Client: The target is a glutaredoxin from Eubacteriales. Its sequence is: MEIILFEYPGCPYCRQAERIIKQLKEEHPEYQNIEITVIDEVEHPEIADQYQYYYTPCFFKDRTKLYEADPSWSEGEVKEKLNRMFQELAK

The starting nanobody is: QVQLVESGGGLVQPGGSLRLSCAASGFISRNDVMSWVRQAPGEGFEWVSSILGAGDTDDGDSAKGRFTTSRDDAKNTLYLQMSNLQPEDTGVYYCATEPYGYRDGGIDSWGQGTQVTVSS

This is the structural model for those sequences.
């Protein structure tokens, strides 16, 4: 199973999300098999331009957006939303 | 336009503490990320820490366990409380802002920096 993550170098919300994903995979062995392909949107604009999103990090499965960052979310809310995403992907 | 002014740097002995401040003039959105970045003599820039829109902090490896970042929205001021300082922490410390996670974002504004020197 392949999931695409769009980010840019130094993105603070991307660092937050990646740290949380590490935590979630440690807490949930069933998430370990979920592979995430990271695309640097600056290095690969030709790929990023094929997708419709405005904020990073942004996760897609195929062409379906699963998650897009929102600055109003606390770290706990981010973890809850990412956990829901992983739960669906693990089914 | 936002202007950022860092202060609180100085000379300290190893093991010492400093509190850096970054005063912002002009409007900073609560959603904007504020960060501390440092540059040691002859080195590139190193990310130290960030405080995100909801107030959560994220620390670089050099800051974990020793530095605390906080923000006083009423005073438009970012703080870095540094403890157990070592010679490798010597450098110029910059305050920076960047827009919340917009695509193709990045640091938008920088301060002039404040010098921290850790030496016996």
């Amino acid at each position: 199973m392949e999931i695409i993550l769009f980010e840019y170098p130094g993105c603070p919300y991307c660092r937050q999300a990646e740290r949380i994903i590490k935590q979630l995979k440690e807490e949930h062995p069933e998430y370990q098999n979920i592979e995430i392909t990271v695309i640097d949107e600056v290095e690969h604009p030709e790929i990023a331009d094929q997708y419709q999103y405005y904020y990073t990090p942004c996760f897609f499965k195929d062409r379906t957006k699963l998650y897009e960052a929102d600055p109003s979310w606390s770290e706990g809310e981010v973890k809850e939303k990412l956990n829901r995403m992983f739960q669906e992907l693990a089914k | 336009q936002v202007q950022l002014v860092e202060s609180g740097g100085g000379l300290v002995q190893p093991g010492g503490s400093l509190r850096l401040s970054c005063a912002a003039s002009g409007f900073i959105s609560r959603n904007d990320v504020m960060s501390w970045v440092r540059q040691a003599p002859g080195e590139g820039f190193e990310w130290v820490s960030s405080i995100l829109g909801a107030g959560d902090t994220d620390d670089g490896d050099s800051a974990k366990g020793r530095f605390t970042t906080s923000r006083d929205d009423a005073k438009n001021t970012l703080y870095l409380q540094m403890s157990n300082l070592q010679p490798e922490d010597t450098g110029v410390y910059y305050c920076a802002t960047e827009p919340y996670g917009y695509r193709d974002g990045g640091i938008d504004s920088w301060g002039q920096g404040t010098q921290v020197t850790v030496s016996s």

Where does it sit?

Consultant: The site spans the target's helical residues P12, Y13, R15, Q16, R19, D49 and E75, and loop residues including Y8, Y55 and P71. All structures and binding outcomes here are computed predictions, with no experimental measurement behind them. Numbering runs sequentially along each chain, without an antibody scheme.

Client: The first trial changes the binder's L to I at position 52, in CDR2, and Y to W at position 102, in CDR3. What happens?

Consultant: The variant is predicted to bind worse. L52 originally rests against target P12, Y13 and Q16, while Y102 only grazes the surface. No reliable pose emerges to explain the loss, and both mutations are dropped.

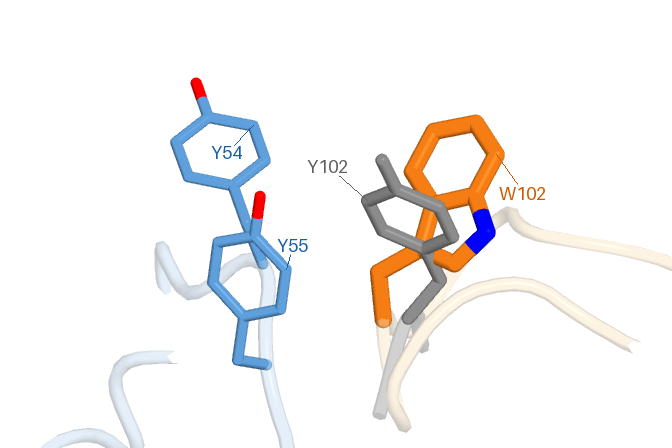
Y to W at position 102 near target Y54 and Y55, with the old side chain gray, the new one orange and target residues blue. In every panel, a dashed line is a polar contact in that particular model; the text follows the consensus of the predictions, so the two can differ.

Client: What about A to D at position 54 with R to Y at position 103?

Consultant: This pair is predicted to bind far worse. It replaces a small residue touching target S74 and removes a salt bridge to target D49. The variant cannot be placed confidently, and either mutation could be responsible.

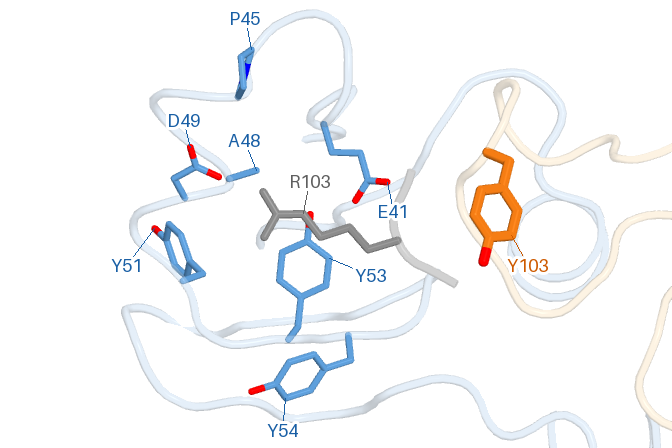
R to Y at position 103, overlaid on the earlier pose, near target E41, D49 and Y53.

Client: And D to E at position 58, in CDR2?

Consultant: It is predicted to bind better and becomes the running best. D58 forms salt bridges with target R15 and R19. E58 keeps the R19 bridge and lies against target R15 and Q16, while binder S50 gains contact with target P12. The extra methylene probably improves packing enough to offset approaching the target's negative E75.

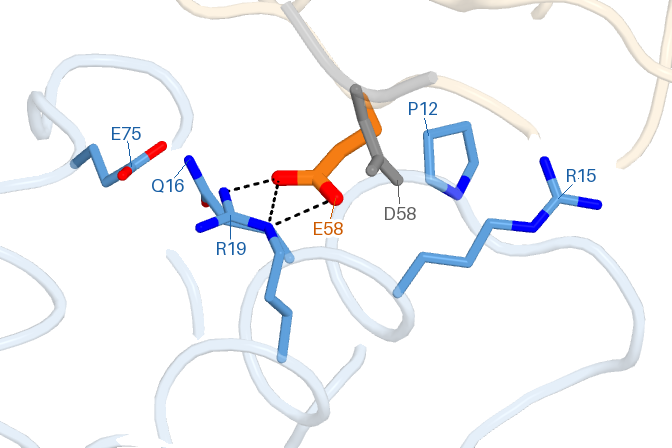
D to E at position 58 among target R15, Q16, R19 and E75.

Client: With E58 kept, how do L to A at position 52 and R to K at position 103 fare?

Consultant: They give a design predicted to bind far worse, with no dependable pose. Alanine offers less hydrophobic surface to target P12 and Y13. Lysine stays positive but may not reproduce arginine's fit against target E41, D49 and Y53. Their effects cannot be separated.

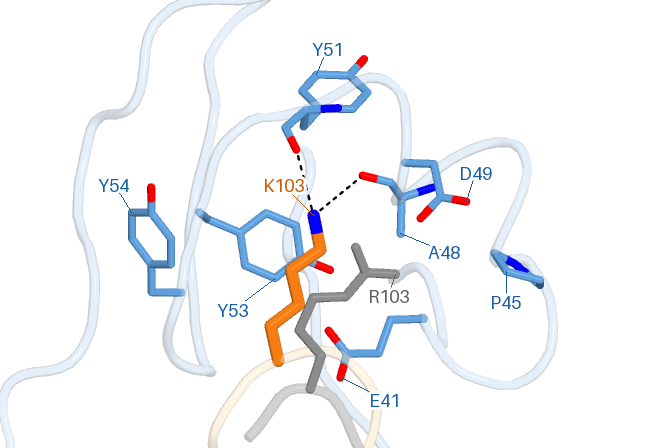
R to K at position 103 beside target E41, D49 and Y53.

Client: Suppose we take E to M at position 58 and E to H at position 98, in CDR3?

Consultant: That design is predicted to bind much worse. The running best uses these carboxylates for a salt bridge to target R19 and a hydrogen bond to target Y8, respectively. Losing either may matter, though the new arrangement is uncertain.

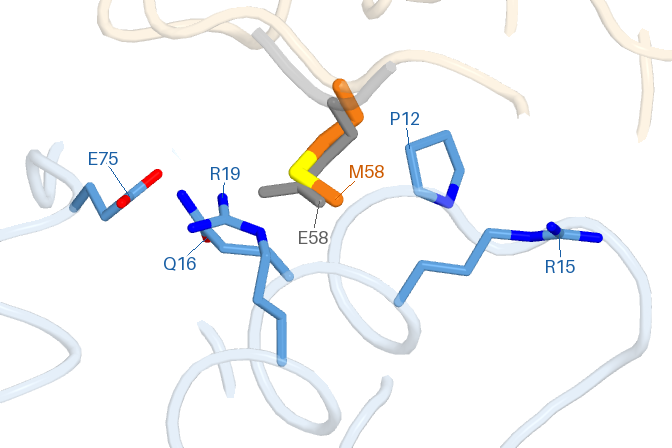
E to M at position 58 near target R15, Q16 and R19.

Client: What does R to G at position 103 do alone?

Consultant: The variant is predicted to bind about as well, so arginine stays. Glycine gives up the contacts with target E41, D49 and Y53. However, binder N31 gains a hydrogen bond to target Y55, and binder Y100 and Y102 meet target T56 and E41, respectively, which may compensate.

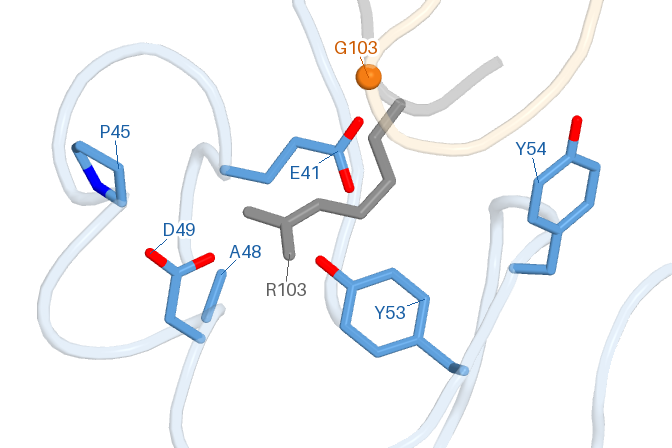
R to G at position 103 near target E41, D49 and Y53.

Client: How about D to N at position 56, in CDR2, with Y to I at position 100, in CDR3?

Consultant: Together they are predicted to bind far worse. D56 hydrogen bonds to the backbone of target E75, and binder Y100 lies against target Y13, Y55 and P71. Removing the charge or swapping the ring for a branched chain could disturb these, but no trustworthy pose shows how.

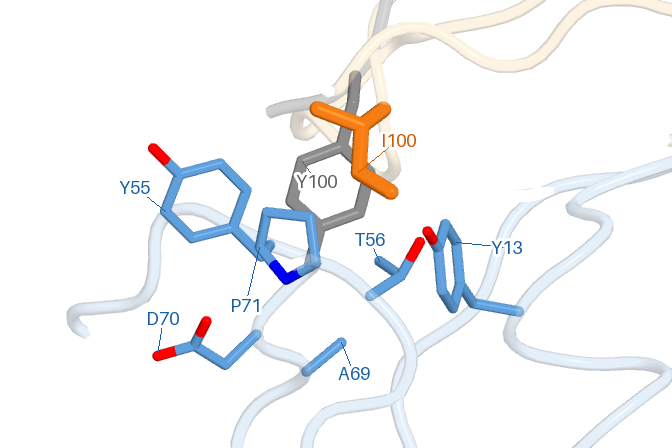
Y to I at position 100 among target Y13, Y55 and P71.

Client: And L to S at position 52 by itself?

Consultant: With serine, the nanobody is predicted to bind far worse, and its placement is unresolved. This isolates position 52: a small polar side chain probably cannot replace leucine's cover over the rings of target P12 and Y13.

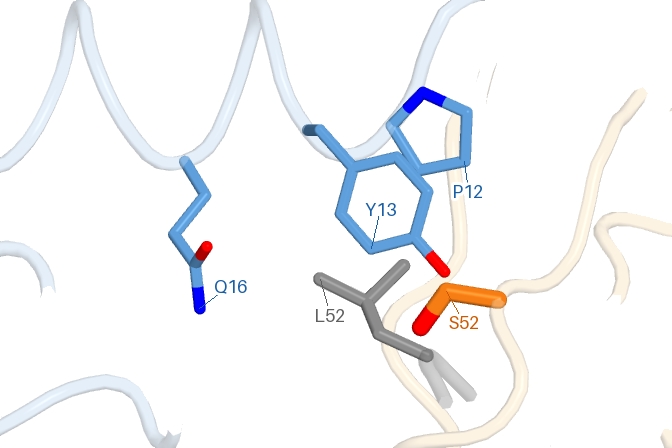
L to S at position 52 beside target P12, Y13 and Q16.

Client: What of L to M at position 52 with D to E at position 56?

Consultant: The result is predicted to bind much worse, despite preserving hydrophobicity and charge. No convincing pose appears. Shape may matter against target P12 and Y13, or reach may matter at the backbone of target E75.

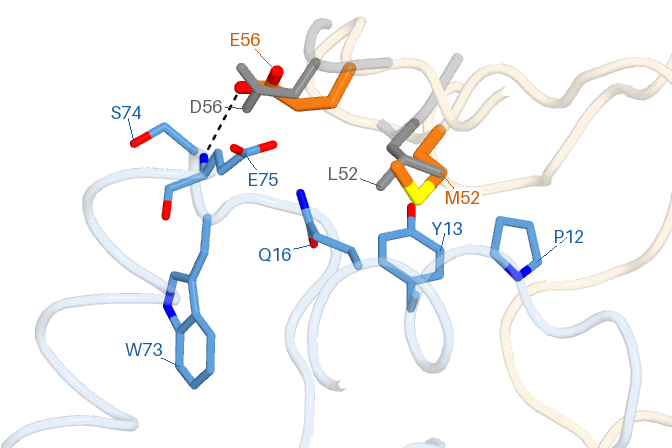
L to M at position 52 and D to E at position 56 near target P12, Y13 and E75.

Client: What follows from Y to G at position 100?

Consultant: The design is predicted to bind better, so G100 joins E58 in the running best. Packing against target Y13, Y55 and P71 mostly disappears at this position. In exchange, binder G101 makes a backbone hydrogen bond with target T56, and binder Y102 and E98 settle against target Y55 and P12, respectively, though binder S50 leaves P12. Glycine plausibly lets the loop lie closer.

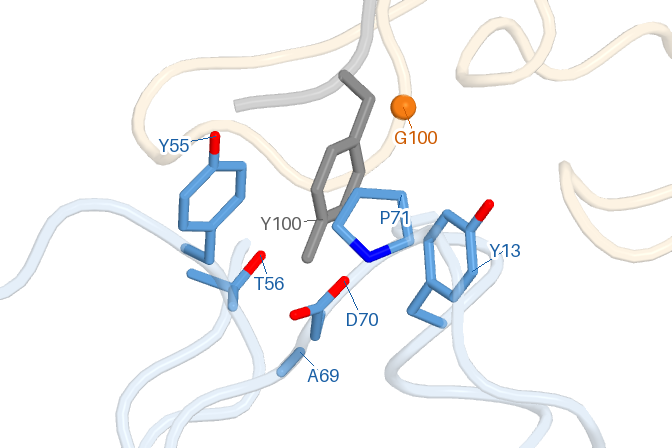
Y to G at position 100 among target Y13, Y55, T56 and P71.

Client: Then A to S at position 54 with D to G at position 56?

Consultant: That combination is predicted to bind far worse. Serine only brushes target S74, where alanine sits in contact, and glycine loses the hydrogen bond and packing with target E75. Both weaken CDR2's modelled contacts, so neither takes sole blame.

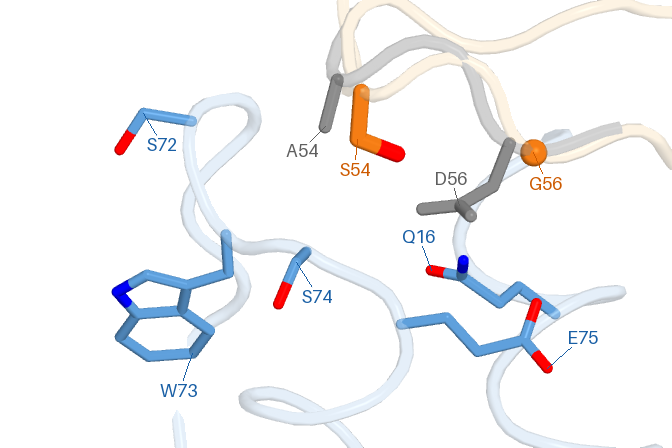
A to S at position 54 and D to G at position 56 near target W73, S74 and E75.

Client: How does Y to R at position 102 compare?

Consultant: It is predicted to bind about the same, and tyrosine stays. Either side chain leans on target Y55, suggesting that this contact needs no ring. Binder R103 adds a hydrogen bond to the backbone of target A48 without evident benefit.

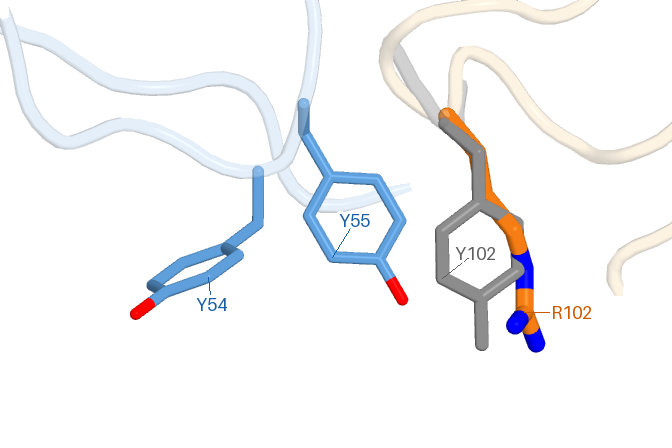
Y to R at position 102 beside target Y54 and Y55.

Client: And D to Y at position 56?

Consultant: This mutant is predicted to bind far worse and has no reliable pose. Although tyrosine removes a negative charge near target E75, its bulky ring probably cannot reproduce aspartate's compact hydrogen bond to that residue's backbone.

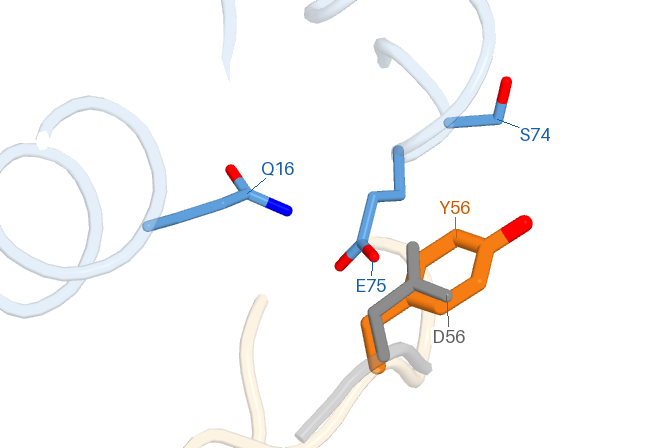
D to Y at position 56 near target Q16, S74 and E75.

Client: What about Y to W at position 102 with R to M at position 103?

Consultant: The pair is predicted to bind much worse. In the running best, R103 now forms salt bridges with target E41 and D49 and a backbone hydrogen bond with target Y54. Methionine holds no lasting contact, and binder D104 loses its hydrogen bond to target E41. Tryptophan keeps target Y55 and adds P71, but may also help displace the loop.

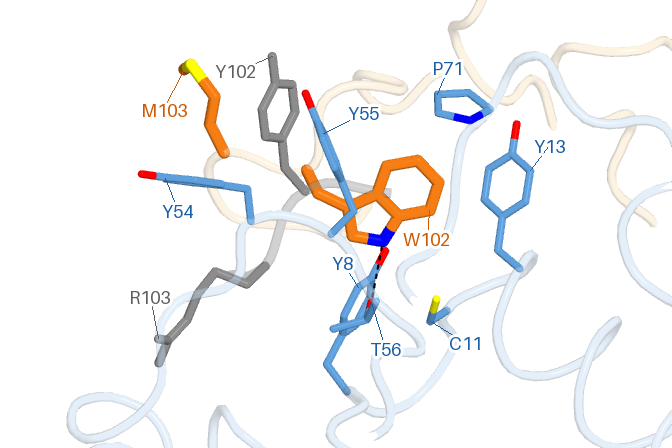
Y to W at position 102 and R to M at position 103, with the old binder overlaid on the new pose, near target Y54, Y55 and P71.

Client: What does D to S at position 104, in CDR3, do?

Consultant: The serine version is predicted to bind similarly and is not kept. It retains the backbone hydrogen bond to target E41, adds one from its side chain and removes a like-charge pairing. These contacts do not explain the lack of gain.

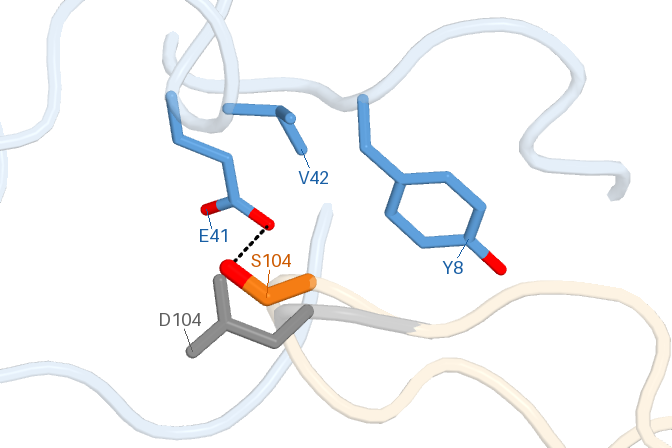
D to S at position 104 near target Y8, E41 and V42.

Client: And N to T at position 31, in CDR1, with Y to F at position 102?

Consultant: Predicted binding is essentially unchanged, so the running best stands. Threonine still touches target P71, and phenylalanine still meets target Y55, suggesting that the binder tyrosine's hydroxyl contributes little.

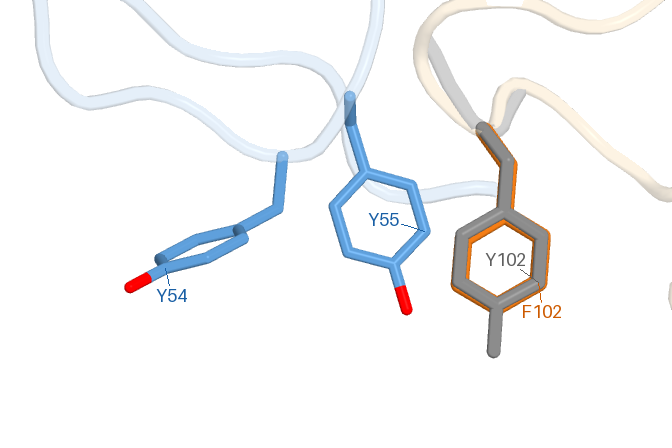
Y to F at position 102 beside target Y54 and Y55.

Client: How about G to N at position 100?

Consultant: With asparagine, the design is predicted to bind worse, and glycine stays. N100 gains contact with target P71, and binder R103 with target E41, so lost contacts are not the explanation. The loop may prefer glycine's backbone freedom.

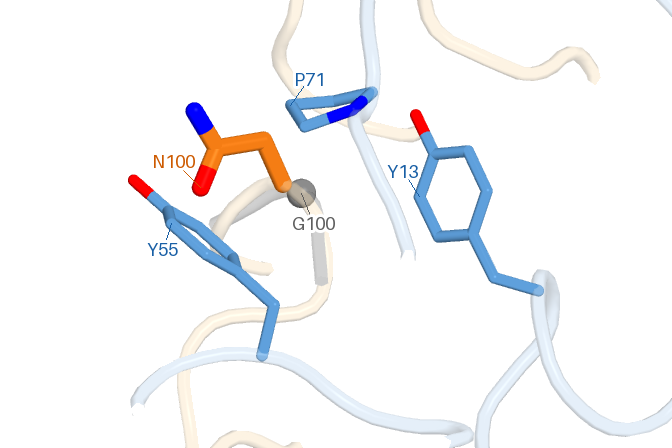
G to N at position 100 among target Y13, Y55 and P71.

Client: What happens with E to N at position 98 and R to Y at position 103?

Consultant: This variant is predicted to bind far worse, with no credible placement. The shorter asparagine may miss target Y8 and P12, and tyrosine cannot form salt bridges with target E41 and D49. Their separate costs are unknown.

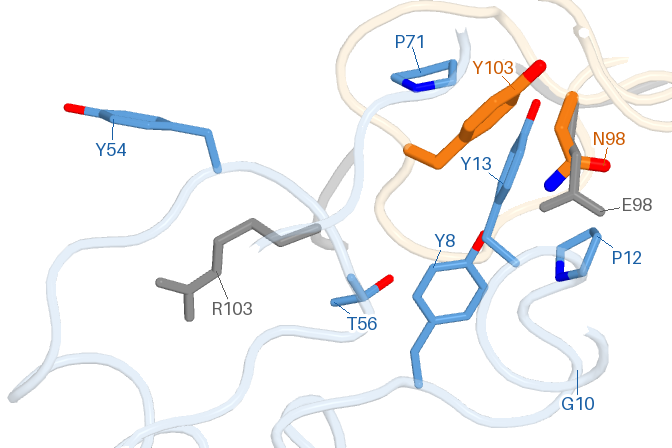
E to N at position 98 and R to Y at position 103, overlaid on the earlier pose, with target Y8, P12 and Y54.

Client: And G to A at position 53, in CDR2, with D to N at position 104?

Consultant: This design is predicted to bind better, and both mutations are kept. Binder A53 retains the backbone hydrogen bond to target Y13 and adds packing against target P71. N104 keeps its backbone bond to target E41 while shedding the like charge. Either could help, though serine's neutral result at 104 suggests that charge removal alone is insufficient.

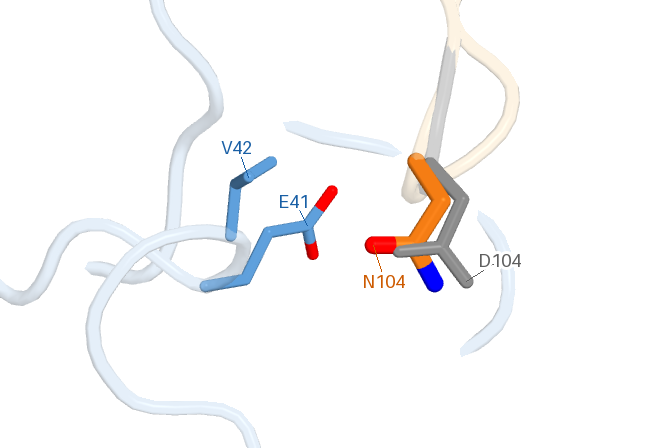
D to N at position 104 beside target E41 and V42.

Client: Which design is best overall?

Consultant: The one carrying A53, E58, G100 and N104. It is predicted to bind far better than the start, with moderate confidence in its modelled interface. Its sequence is: QVQLVESGGGLVQPGGSLRLSCAASGFISRNDVMSWVRQAPGEGFEWVSSILAAGDTEDGDSAKGRFTTSRDDAKNTLYLQMSNLQPEDTGVYYCATEPGGYRNGGIDSWGQGTQVTVSS

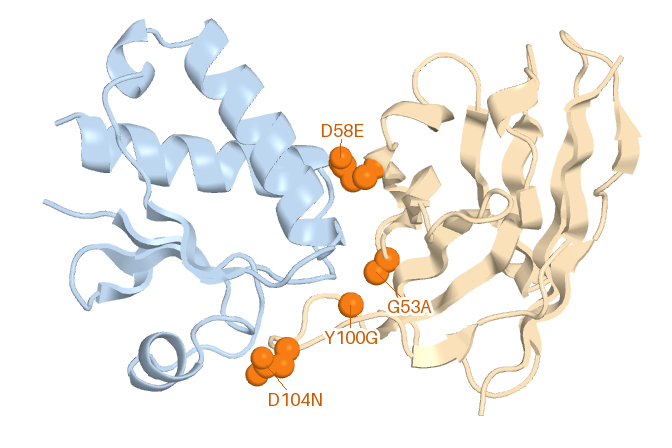
The whole final complex, with the target pale blue, the binder pale orange and side chains that differ from the start as orange spheres.

Client: What does this target want from a binder?

Consultant: In CDR2, the predictions favor leucine at 52 over target P12 and Y13, a compact aspartate at 56 for the backbone of target E75, and glutamate at 58 reaching target Q16 and R19.

In CDR3, they favor glycine at 100, apparently allowing the neighboring backbone to meet target T56. The best design also keeps E98 against target Y8 and R103 between target E41 and D49, although E98 is never changed alone and glycine at 103 is tolerated while binder Y100 is present. Position 102 accepts tyrosine, phenylalanine or arginine against target Y55. Alanine at 53 and neutral asparagine at 104 are favored as a pair.

The predictions argue against a small polar residue at 52, a bulky ring at 56, and tyrosine or asparagine at 100. Tryptophan at 102 is suspect too, though it only appears alongside other mutations.